Side-chain swaps in a nanobody against HypC

A phenylalanine flanked by leucines and glutamates stands out in the C-terminal helix of the target, hydrogenase expression/formation protein HypC from Bacillota. This helix and the N-terminal strand form much of the site that the binder, a nanobody, faces.

Target sequence: MCVALPGTVIEVRDKDATVDFNGNTVNARTGLVDVQKGDRVLVHAGCIMQKVSESEAEEIERLFKELEAI

Starting nanobody sequence: EVQLVESGGGLVQPGRSLTLSCAASGFTFEVQSEGWYRQAPGKQRELVAAIASRYTKYADSVKGRFTISRDNAKNSIYLQMNSLRPEDTALYYCARLERLSGWLQRLVWGQGTQVTVSS

Here is the predicted structure of the unmutated complex.
Amino acid sequence: MCVALPGTVIEVRDKDATVDFNGNTVNARTGLVDVQKGDRVLVHAGCIMQKVSESEAEEIERLFKELEAI
Amino acid sequence: EVQLVESGGGLVQPGRSLTLSCAASGFTFEVQSEGWYRQAPGKQRELVAAIASRYTKYADSVKGRFTISRDNAKNSIYLQMNSLRPEDTALYYCARLERLSGWLQRLVWGQGTQVTVSS
């Protein structure tokens, strides 16, 4: 199982959105899920694949940080 | 695509030992660190042990009882678990933090191996 660090949607356009990852941004295609500014999302292969809750995003971030801290 | 496969779990009595293994196969990016997480029913997944280069880290609850090691030739990590207690009962996942390119990272883990410590 593989997970990327969750991003935050900061701008939504017709067919894509800008997603922020702690100051680094990418454009990712929408269409698989409806998104709004502020949504927490997982991006794979240039597409927003799913929304996650704030608690899910925080859990994923915690797991990343624990392994990074070594 | 990398796959991590854990093995070595089972049912054991308190005070006994187990060795968990984690083999990695498939395409691998640069490995930053590796470790073992565990999750007991109704609890959050927690880091048990981690290894990177020459550094190791352990959860306080397992220090002195568990040892993580790495075999670079086999692309594998291990968790030696001694003096097992009922509270060590959990699903154990090996995990890997990989650097893909630039600032991009991914966290990978397997399906886990069950360890049950019961009288």
């Amino acid at each position: 199982m593989c997970v990327a660090l969750p991003g935050t949607v900061i701008e939504v356009r017709d067919k894509d959105a800008t997603v922020d990852f702690n100051g680094n941004t990418v454009n990712a295609r929408t269409g698989l899920v409806d998104v709004q500014k502020g949504d927490r999302v997982l991006v794979h292969a240039g597409c927003i694949m799913q929304k996650v809750s704030e608690s899910e995003a925080e859990e994923i971030e915690r797991l990343f940080k624990e392994l990074e801290a070594i | 695509e990398v796959q991590l496969v854990e093995s070595g779990g089972g049912l054991v009595q308190p005070g006994r030992s187990l060795t968990l293994s984690c083999a990695a196969s498939g395409f691998t990016f640069e490995v930053q660190s590796e470790g073992w997480y565990r999750q007991a029913p109704g609890k959050q997944r927690e880091l048990v042990a981690a290894i990177a280069s020459r550094y190791t880290k352990y959860a306080d609850s397992v220090k002195g009882r568990f040892t993580i090691s790495r075999d670079n030739a086999k692309n594998s990590i291990y968790l030696q678990m001694n003096s097992l207690r009922p509270e060590d009962t959990a699903l154990y996942y090996c995990a890997r933090l990989e650097r893909l390119s630039g600032w991009l990272q991914r966290l990978v883990w397997g399906q886990g191996t069950q360890v049950t410590v019961s009288s």

All structures and binding effects here are computed, not measured, and may be mistaken. Numbering runs sequentially along each chain, without an antibody scheme. Every swap is in the binder, and each mutant is made from and compared with the parent sequence, the best design so far.

Q: Ala50 in CDR2 grazes target Leu67 and Ile70, while Leu97 in CDR3 rests against target Phe64, Leu67 and Glu68. Is A50L with L97Y predicted to impair binding?

A: Yes, predicted binding is impaired. No reliable pose emerges, so crowding of the helix by the larger side chains is only a guess.

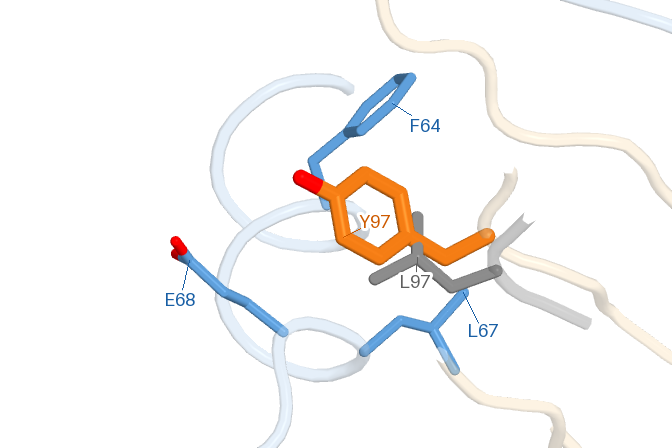
L97Y beside target Phe64, Leu67 and Glu68, with the old side chain gray, the new one orange and target residues blue. The close-ups each come from a single predicted structure, whose polar contacts are dashed; the text follows the consensus of the predictions, so the two can differ.

Q: Leu97 lies against the target helix, and Arg106 in CDR3 meets target Cys2. Would L97T with R106S be expected to raise or lower binding?

A: Neither; predicted binding is about the same. Both new residues lack steady contacts, while binder Ser33 gains packing against target Leu67. Neither old side chain seems indispensable here.

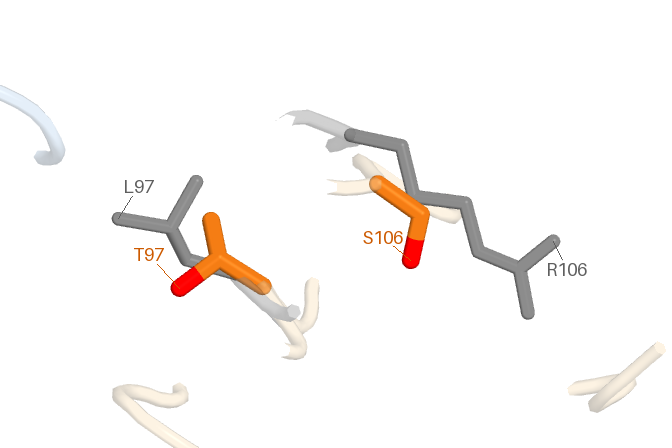
L97T and R106S, with the old binder overlaid on the new pose and no target residue near enough to draw.

Q: Ser33 in CDR1 hydrogen-bonds to the backbone of target Leu67. Leu107 in CDR3 pairs backbones with target Val3 and touches Leu63 and Phe64. Does the S33Y, L107D mutant lose predicted affinity?

A: Yes, much predicted affinity is lost, and the pose is uncertain. A charge against hydrophobic residues is probably costly, and tyrosine may not fit where serine does.

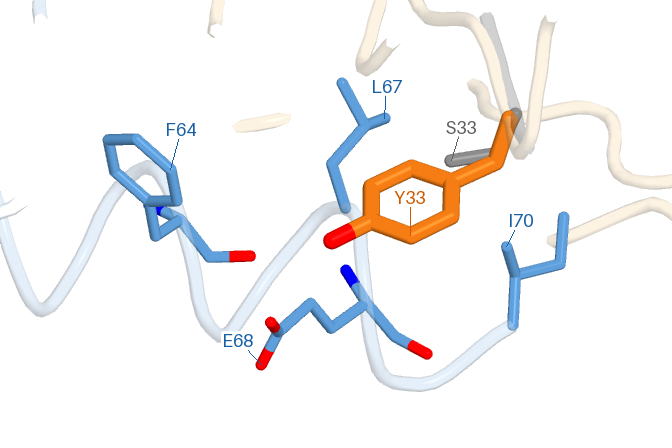
S33Y overlaid on the earlier pose, with target Phe64, Leu67, Glu68 and Ile70.

Q: Ser33 bonds to the target helix, and Trp103 in CDR3 covers target Phe21, Asn24 and Val26. Is modelled binding preserved, improved or reduced following S33T and W103H?

A: Reduced. With no dependable pose the cause is unclear, though polar histidine may suit that largely hydrophobic patch poorly.

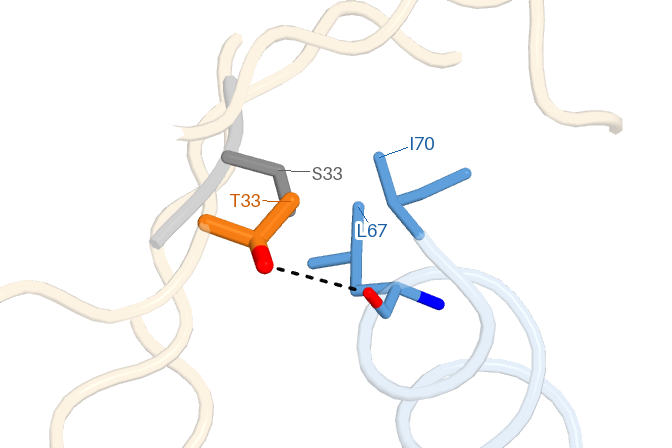
S33T beside target Leu67 and Ile70.

Q: Tyr55 in CDR2 brushes target Ile70, and Arg96 in CDR3 just reaches target Leu67. Does Y55F with R96F raise predicted binding?

A: It doesn't; predicted binding is essentially flat. Neither phenylalanine holds a steady contact, and the old residues probably contribute little.

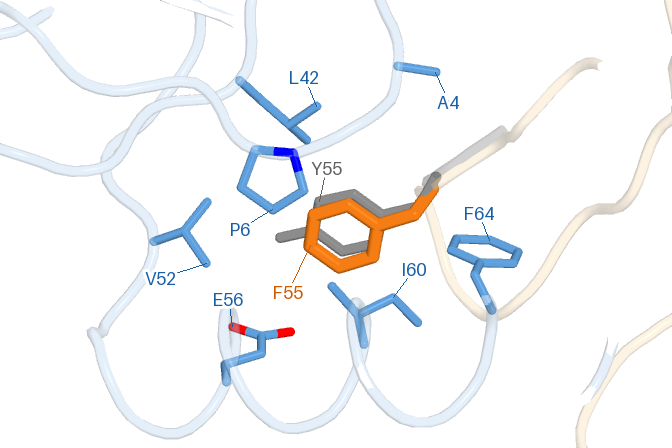
Y55F, with the old binder overlaid on the new pose, near target residues including Ala4, Pro6, Ile60 and Phe64.

Q: Lys57 in CDR2 leans on target Ile70, and Leu107 on target Leu63 and Phe64. Is K57I with L107F expected to impair binding?

A: Yes, computed binding is weaker. The mutant cannot be placed reliably, so contacts do not reveal which swap is responsible.

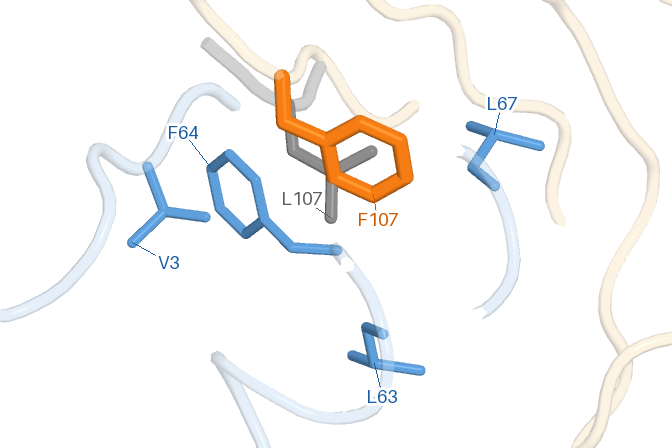
L107F overlaid on the earlier pose, with target Val3, Leu63, Phe64 and Leu67.

Q: Ala52 in CDR2 touches target Ile70, and Trp103 spans target Phe21, Asn24 and Val26. Would A52N with W103P be expected to raise or lower binding?

A: Raise it greatly, and this mutant becomes the parent sequence. Both positions keep their partners. Binder Ser33 and Ala50 gain packing against target Ile70, and framework Gln44 bonds to target Glu59, while Arg106 leaves target Cys2. Proline may stiffen CDR3 in a suitable shape, but its effect cannot be separated from asparagine's.

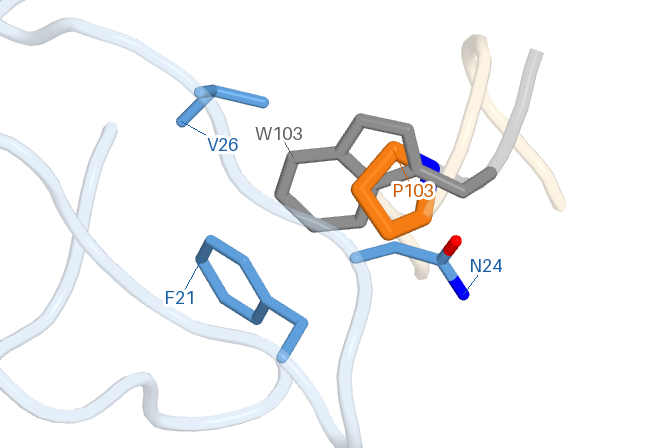
W103P, with the old binder overlaid on the new pose, beside target Phe21, Asn24 and Val26.

Q: Arg106 now skims target Val3, Ala4 and Phe64, while Leu107 bridges the target's strand and helix. Does the R106P, L107Y mutant lose predicted affinity?

A: Yes, a great deal. The pose changes, and neither new residue keeps a steady contact. Proline may distort the strand pairing, or tyrosine may be too large.

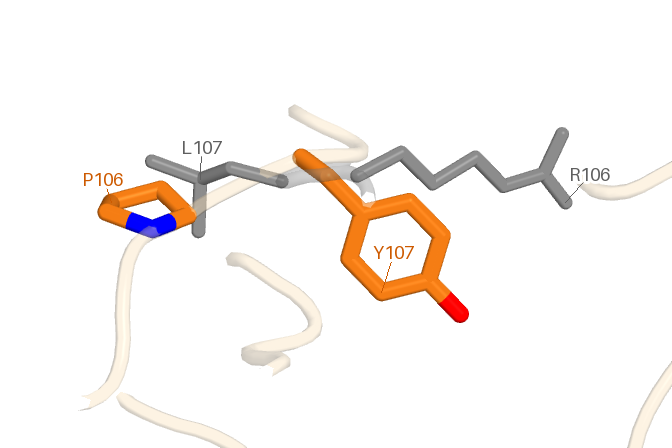
L107Y and R106P, with the old binder overlaid on the new pose and no target residue within drawing range.

Q: Leu97 sits against target Phe64, Leu67 and Glu68, and Pro103 against the target's Phe21 patch. Is computed binding preserved, improved or reduced following L97Y and P103M?

A: Sharply reduced, with no trustworthy pose. Both mutants carrying Tyr97 fare poorly, suggesting a misfit, though losing proline's rigidity could also matter.

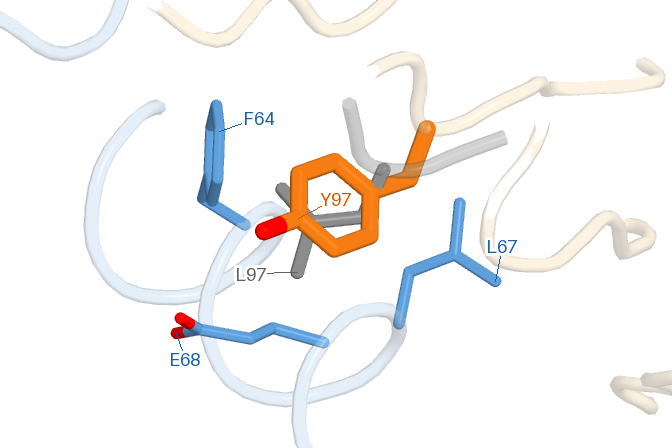
L97Y beside target Phe64, Leu67 and Glu68.

Q: Gly35 in CDR1 scarcely reaches target Leu67, which Leu97 contacts along with Phe64 and Glu68. Does G35K with L97I raise predicted binding?

A: It doesn't; it lowers it. Lys35 lies against target Leu67 and bonds to its backbone, but Ser33 loses its own bond there. Ile97 misses target Glu68, and Gln44 releases target Glu59. Lysine may displace more than it adds.

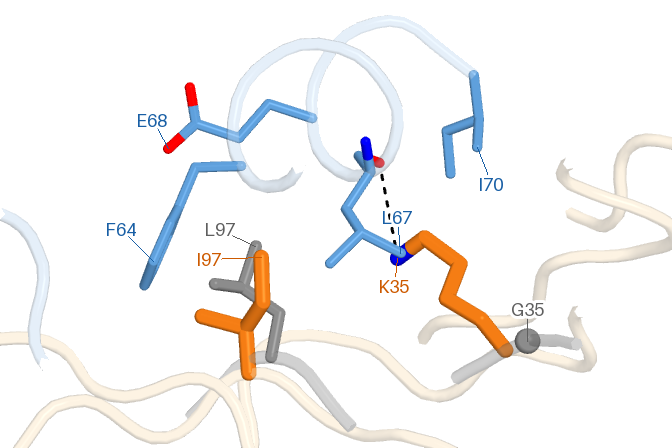
L97I and G35K with target Phe64, Leu67, Glu68 and Ile70.

Q: Leu97 rests on the target helix, while Gln105 in CDR3 pairs backbones with target Leu5 and touches Leu5 and Phe64. Is L97M with Q105D predicted to impair binding?

A: Yes, severely. Met97 keeps leucine's partners, and Asp105 keeps the backbone bond but loses packing against target Leu5. A short, charged side chain may be unwelcome beside these hydrophobic residues.

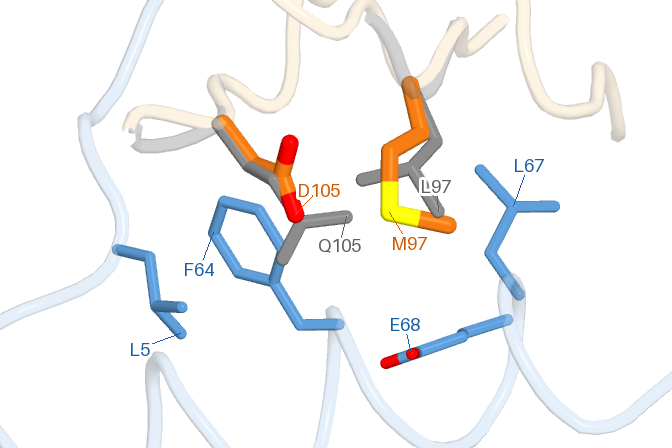
Q105D and L97M with target Leu5, Phe64, Leu67 and Glu68.

Q: Pro103 meets target Phe21, Asn24 and Val26, and Leu107 meets target Val3, Leu63 and Phe64. Would P103V with L107V be expected to raise or lower binding?

A: Lower it, most likely by a wide margin. Val103 misses target Val26. Val107 adds target Leu67, while framework Tyr37 trades its bond with the target's Leu63 backbone for one with Glu66. The helix may be seated less well.

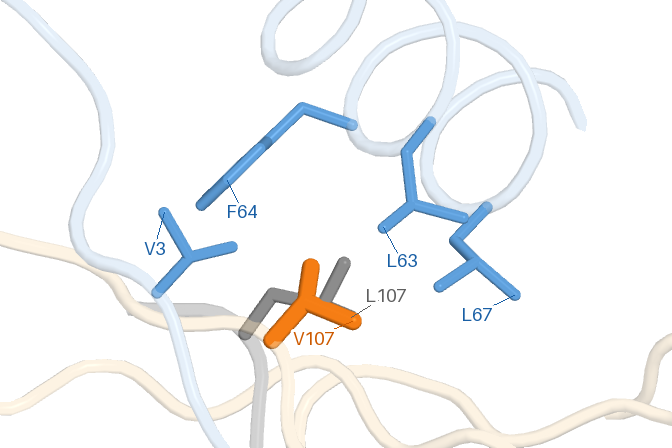
L107V among target Val3, Leu63, Phe64 and Leu67.

Q: Leu97 contacts target Phe64, Leu67 and Glu68, while Arg106 only grazes target Val3, Ala4 and Phe64. Does the L97I, R106E mutant lose predicted affinity?

A: No, it gains predicted affinity and becomes the parent sequence. Ile97 retains leucine's partners and Glu106 settles against target Ala4. Gln105 bonds to target Glu68, and Leu107 adds packing against target Val3. CDR3 may fit more snugly, which also points to G35K as the likelier problem in the earlier L97I mutant.

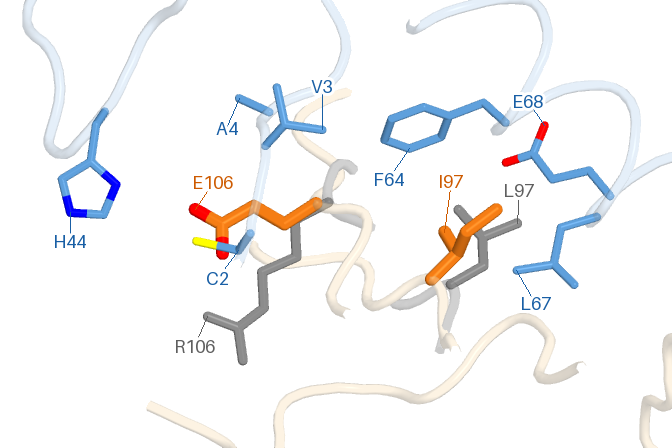
L97I and R106E with target Cys2, Val3, Ala4, His44, Phe64, Leu67 and Glu68.

Q: Lys57 bonds to the backbone of target Ala69 and lies along Ile70, while Ile97 sits on the target helix. Is modelled binding preserved, improved or reduced following K57N and I97F?

A: Greatly reduced. Asn57 keeps target Ile70 but loses the bond, perhaps for lack of reach. Phe97 keeps the same neighbours, yet its ring may nudge CDR3, since Gln105 loses its bond to target Glu68.

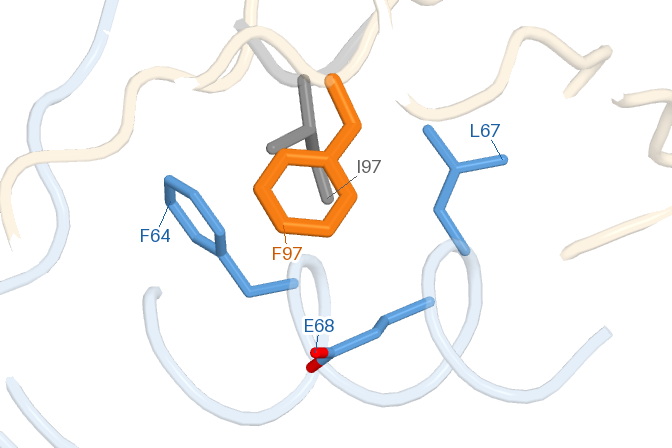
I97F beside target Phe64, Leu67 and Glu68.

Q: Ile97 touches target Phe64, Leu67 and Glu68, and Leu107 touches target Val3, Leu63 and Phe64. Does I97R with L107I raise predicted binding?

A: It doesn't; predicted binding is about level, and the parent sequence stays. Arg97 bonds to the backbones of target Phe64 and Leu67, and Ile107 preserves the strand pairing. The new bonds may be offset elsewhere, as binder Ala50 and Tyr55 lose target Ile70.

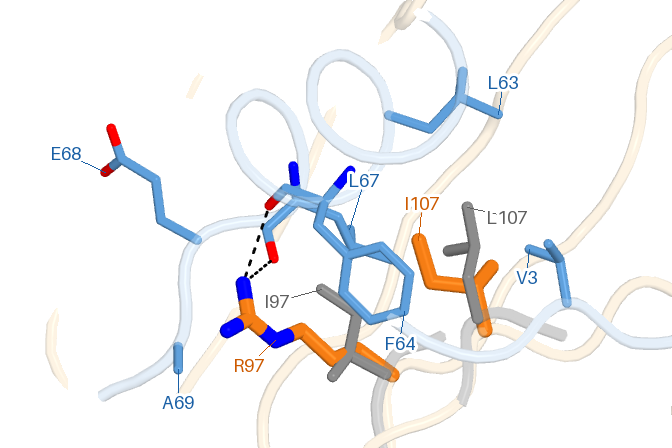
L107I and I97R with target Val3, Leu63, Phe64, Leu67, Glu68 and Ala69.

Q: Gln105 bonds to target Leu5 and Glu68, and Leu107 nestles among target Val3, Leu63 and Phe64. Is Q105F with L107F predicted to impair binding?

A: Yes, heavily. Phe105 touches target Leu5 and Phe64 but forms neither bond. Phe107 keeps its backbone bond to target Val3 while losing the packing there. The rings may be too bulky for this stretch.

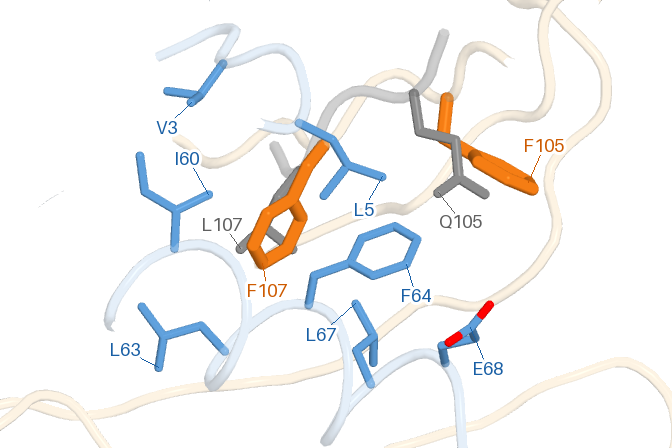
L107F and Q105F with target Val3, Leu5, Ile60, Leu63, Phe64, Leu67 and Glu68.

Q: Ser33 bonds to and rests against target Leu67, which Glu34 in CDR1 hardly reaches. Would S33Y with E34F be expected to raise or lower binding?

A: Lower it substantially, leaving no reliable pose. Both S33Y mutants fare very poorly, suggesting little room there, although neither isolates the swap.

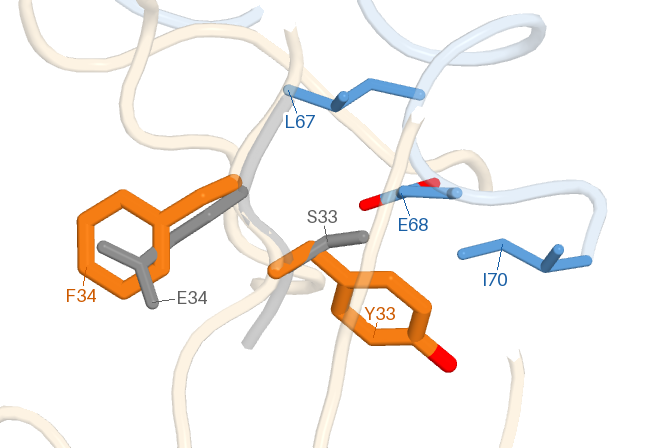
S33Y and E34F overlaid on the earlier pose, with target Leu67, Glu68 and Ile70.

Q: Tyr55 lies against target Ile70, and Glu106 against target Ala4. Does the Y55G, E106K mutant lose predicted affinity?

A: No, predicted affinity rises, and this becomes the parent sequence. Both new residues only skim the target, while binder Ala50 gains packing against target Leu67. The contacts explain little; glycine may ease the CDR2 turn, or lysine may suit the acidic target.

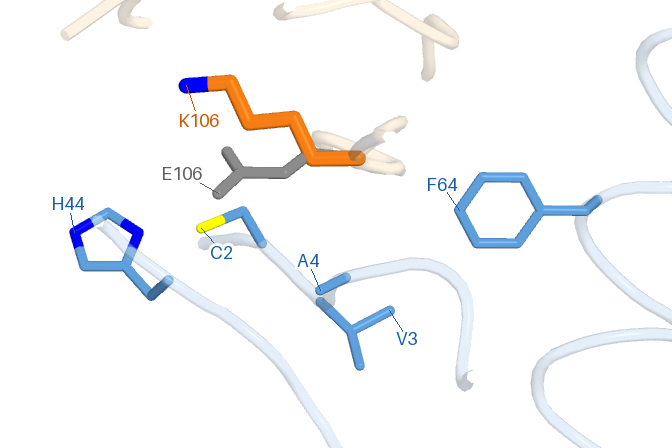
E106K with target Cys2, Val3, Ala4, His44 and Phe64.

Q: Gln105 now pairs with and rests on target Leu5, while Leu107 still meets target Val3, Leu63 and Phe64. Is predicted binding preserved, improved or reduced following Q105F and L107F in this background?

A: Greatly reduced. Both backbone bonds survive, but Phe105 shifts its packing from target Leu5 to Phe64, and Phe107 loses packing against target Val3. Side-chain fit therefore seems to matter even with the pairing intact.

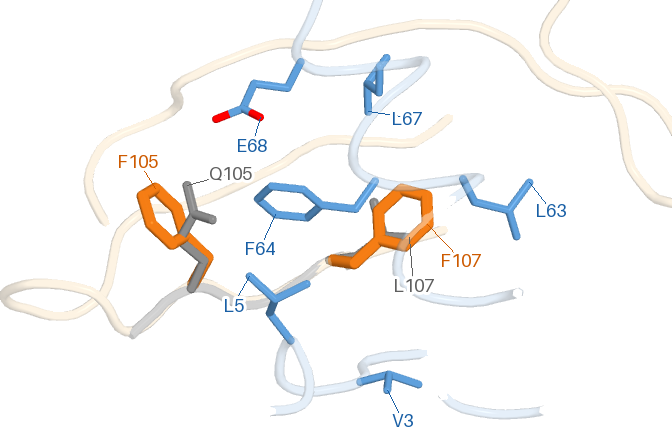
L107F and Q105F with target Val3, Leu5, Leu63, Phe64, Leu67 and Glu68.

The best design overall carries A52N, Y55G, L97I, W103P and R106K, and is predicted to bind far better than the start, in a confidently modelled pose.

Final sequence: EVQLVESGGGLVQPGRSLTLSCAASGFTFEVQSEGWYRQAPGKQRELVAAINSRGTKYADSVKGRFTISRDNAKNSIYLQMNSLRPEDTALYYCARIERLSGPLQKLVWGQGTQVTVSS

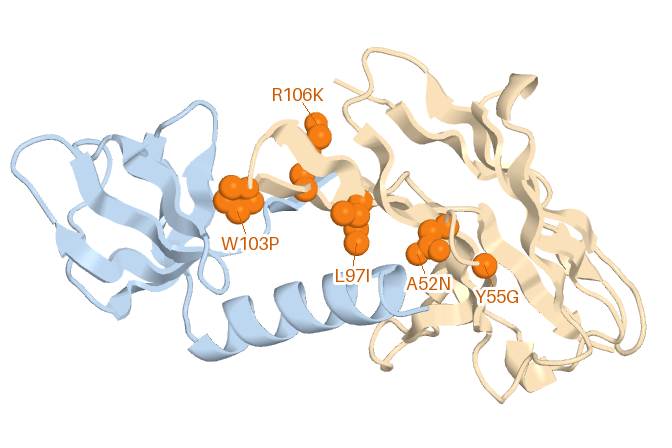
The whole final complex, with the target pale blue, the binder pale orange and side chains that differ from the start as orange spheres.

The predictions favor a binder that holds HypC's N-terminal strand and C-terminal helix together. Binder Gln105, Leu107 and Trp109 pair backbones with target Leu5, Val3 and Met1, respectively. Position 107 also reaches the helix and appears to want leucine, or perhaps isoleucine. Position 97 is more tolerant: isoleucine suits target Phe64 and Leu67, but mutants with threonine or arginine hold level. Proline is the favored residue at 103, joining Leu104 on target Phe21 and Val26.

Along the target's helix and tail, the predictions favor a small Ser33, framework Tyr37 and a long Lys57, all donating hydrogen bonds to the backbone, with compact Ala50 and Asn52 against target Ile70. Binder position 106 accepts either charge, and 55 needs no side chain. Because the swaps come in pairs, individual blame is inferred, but the predictions argue against aromatic rings at binder positions 33, 97, 105 and 107, aspartate at 105 or 107, and lysine at 35.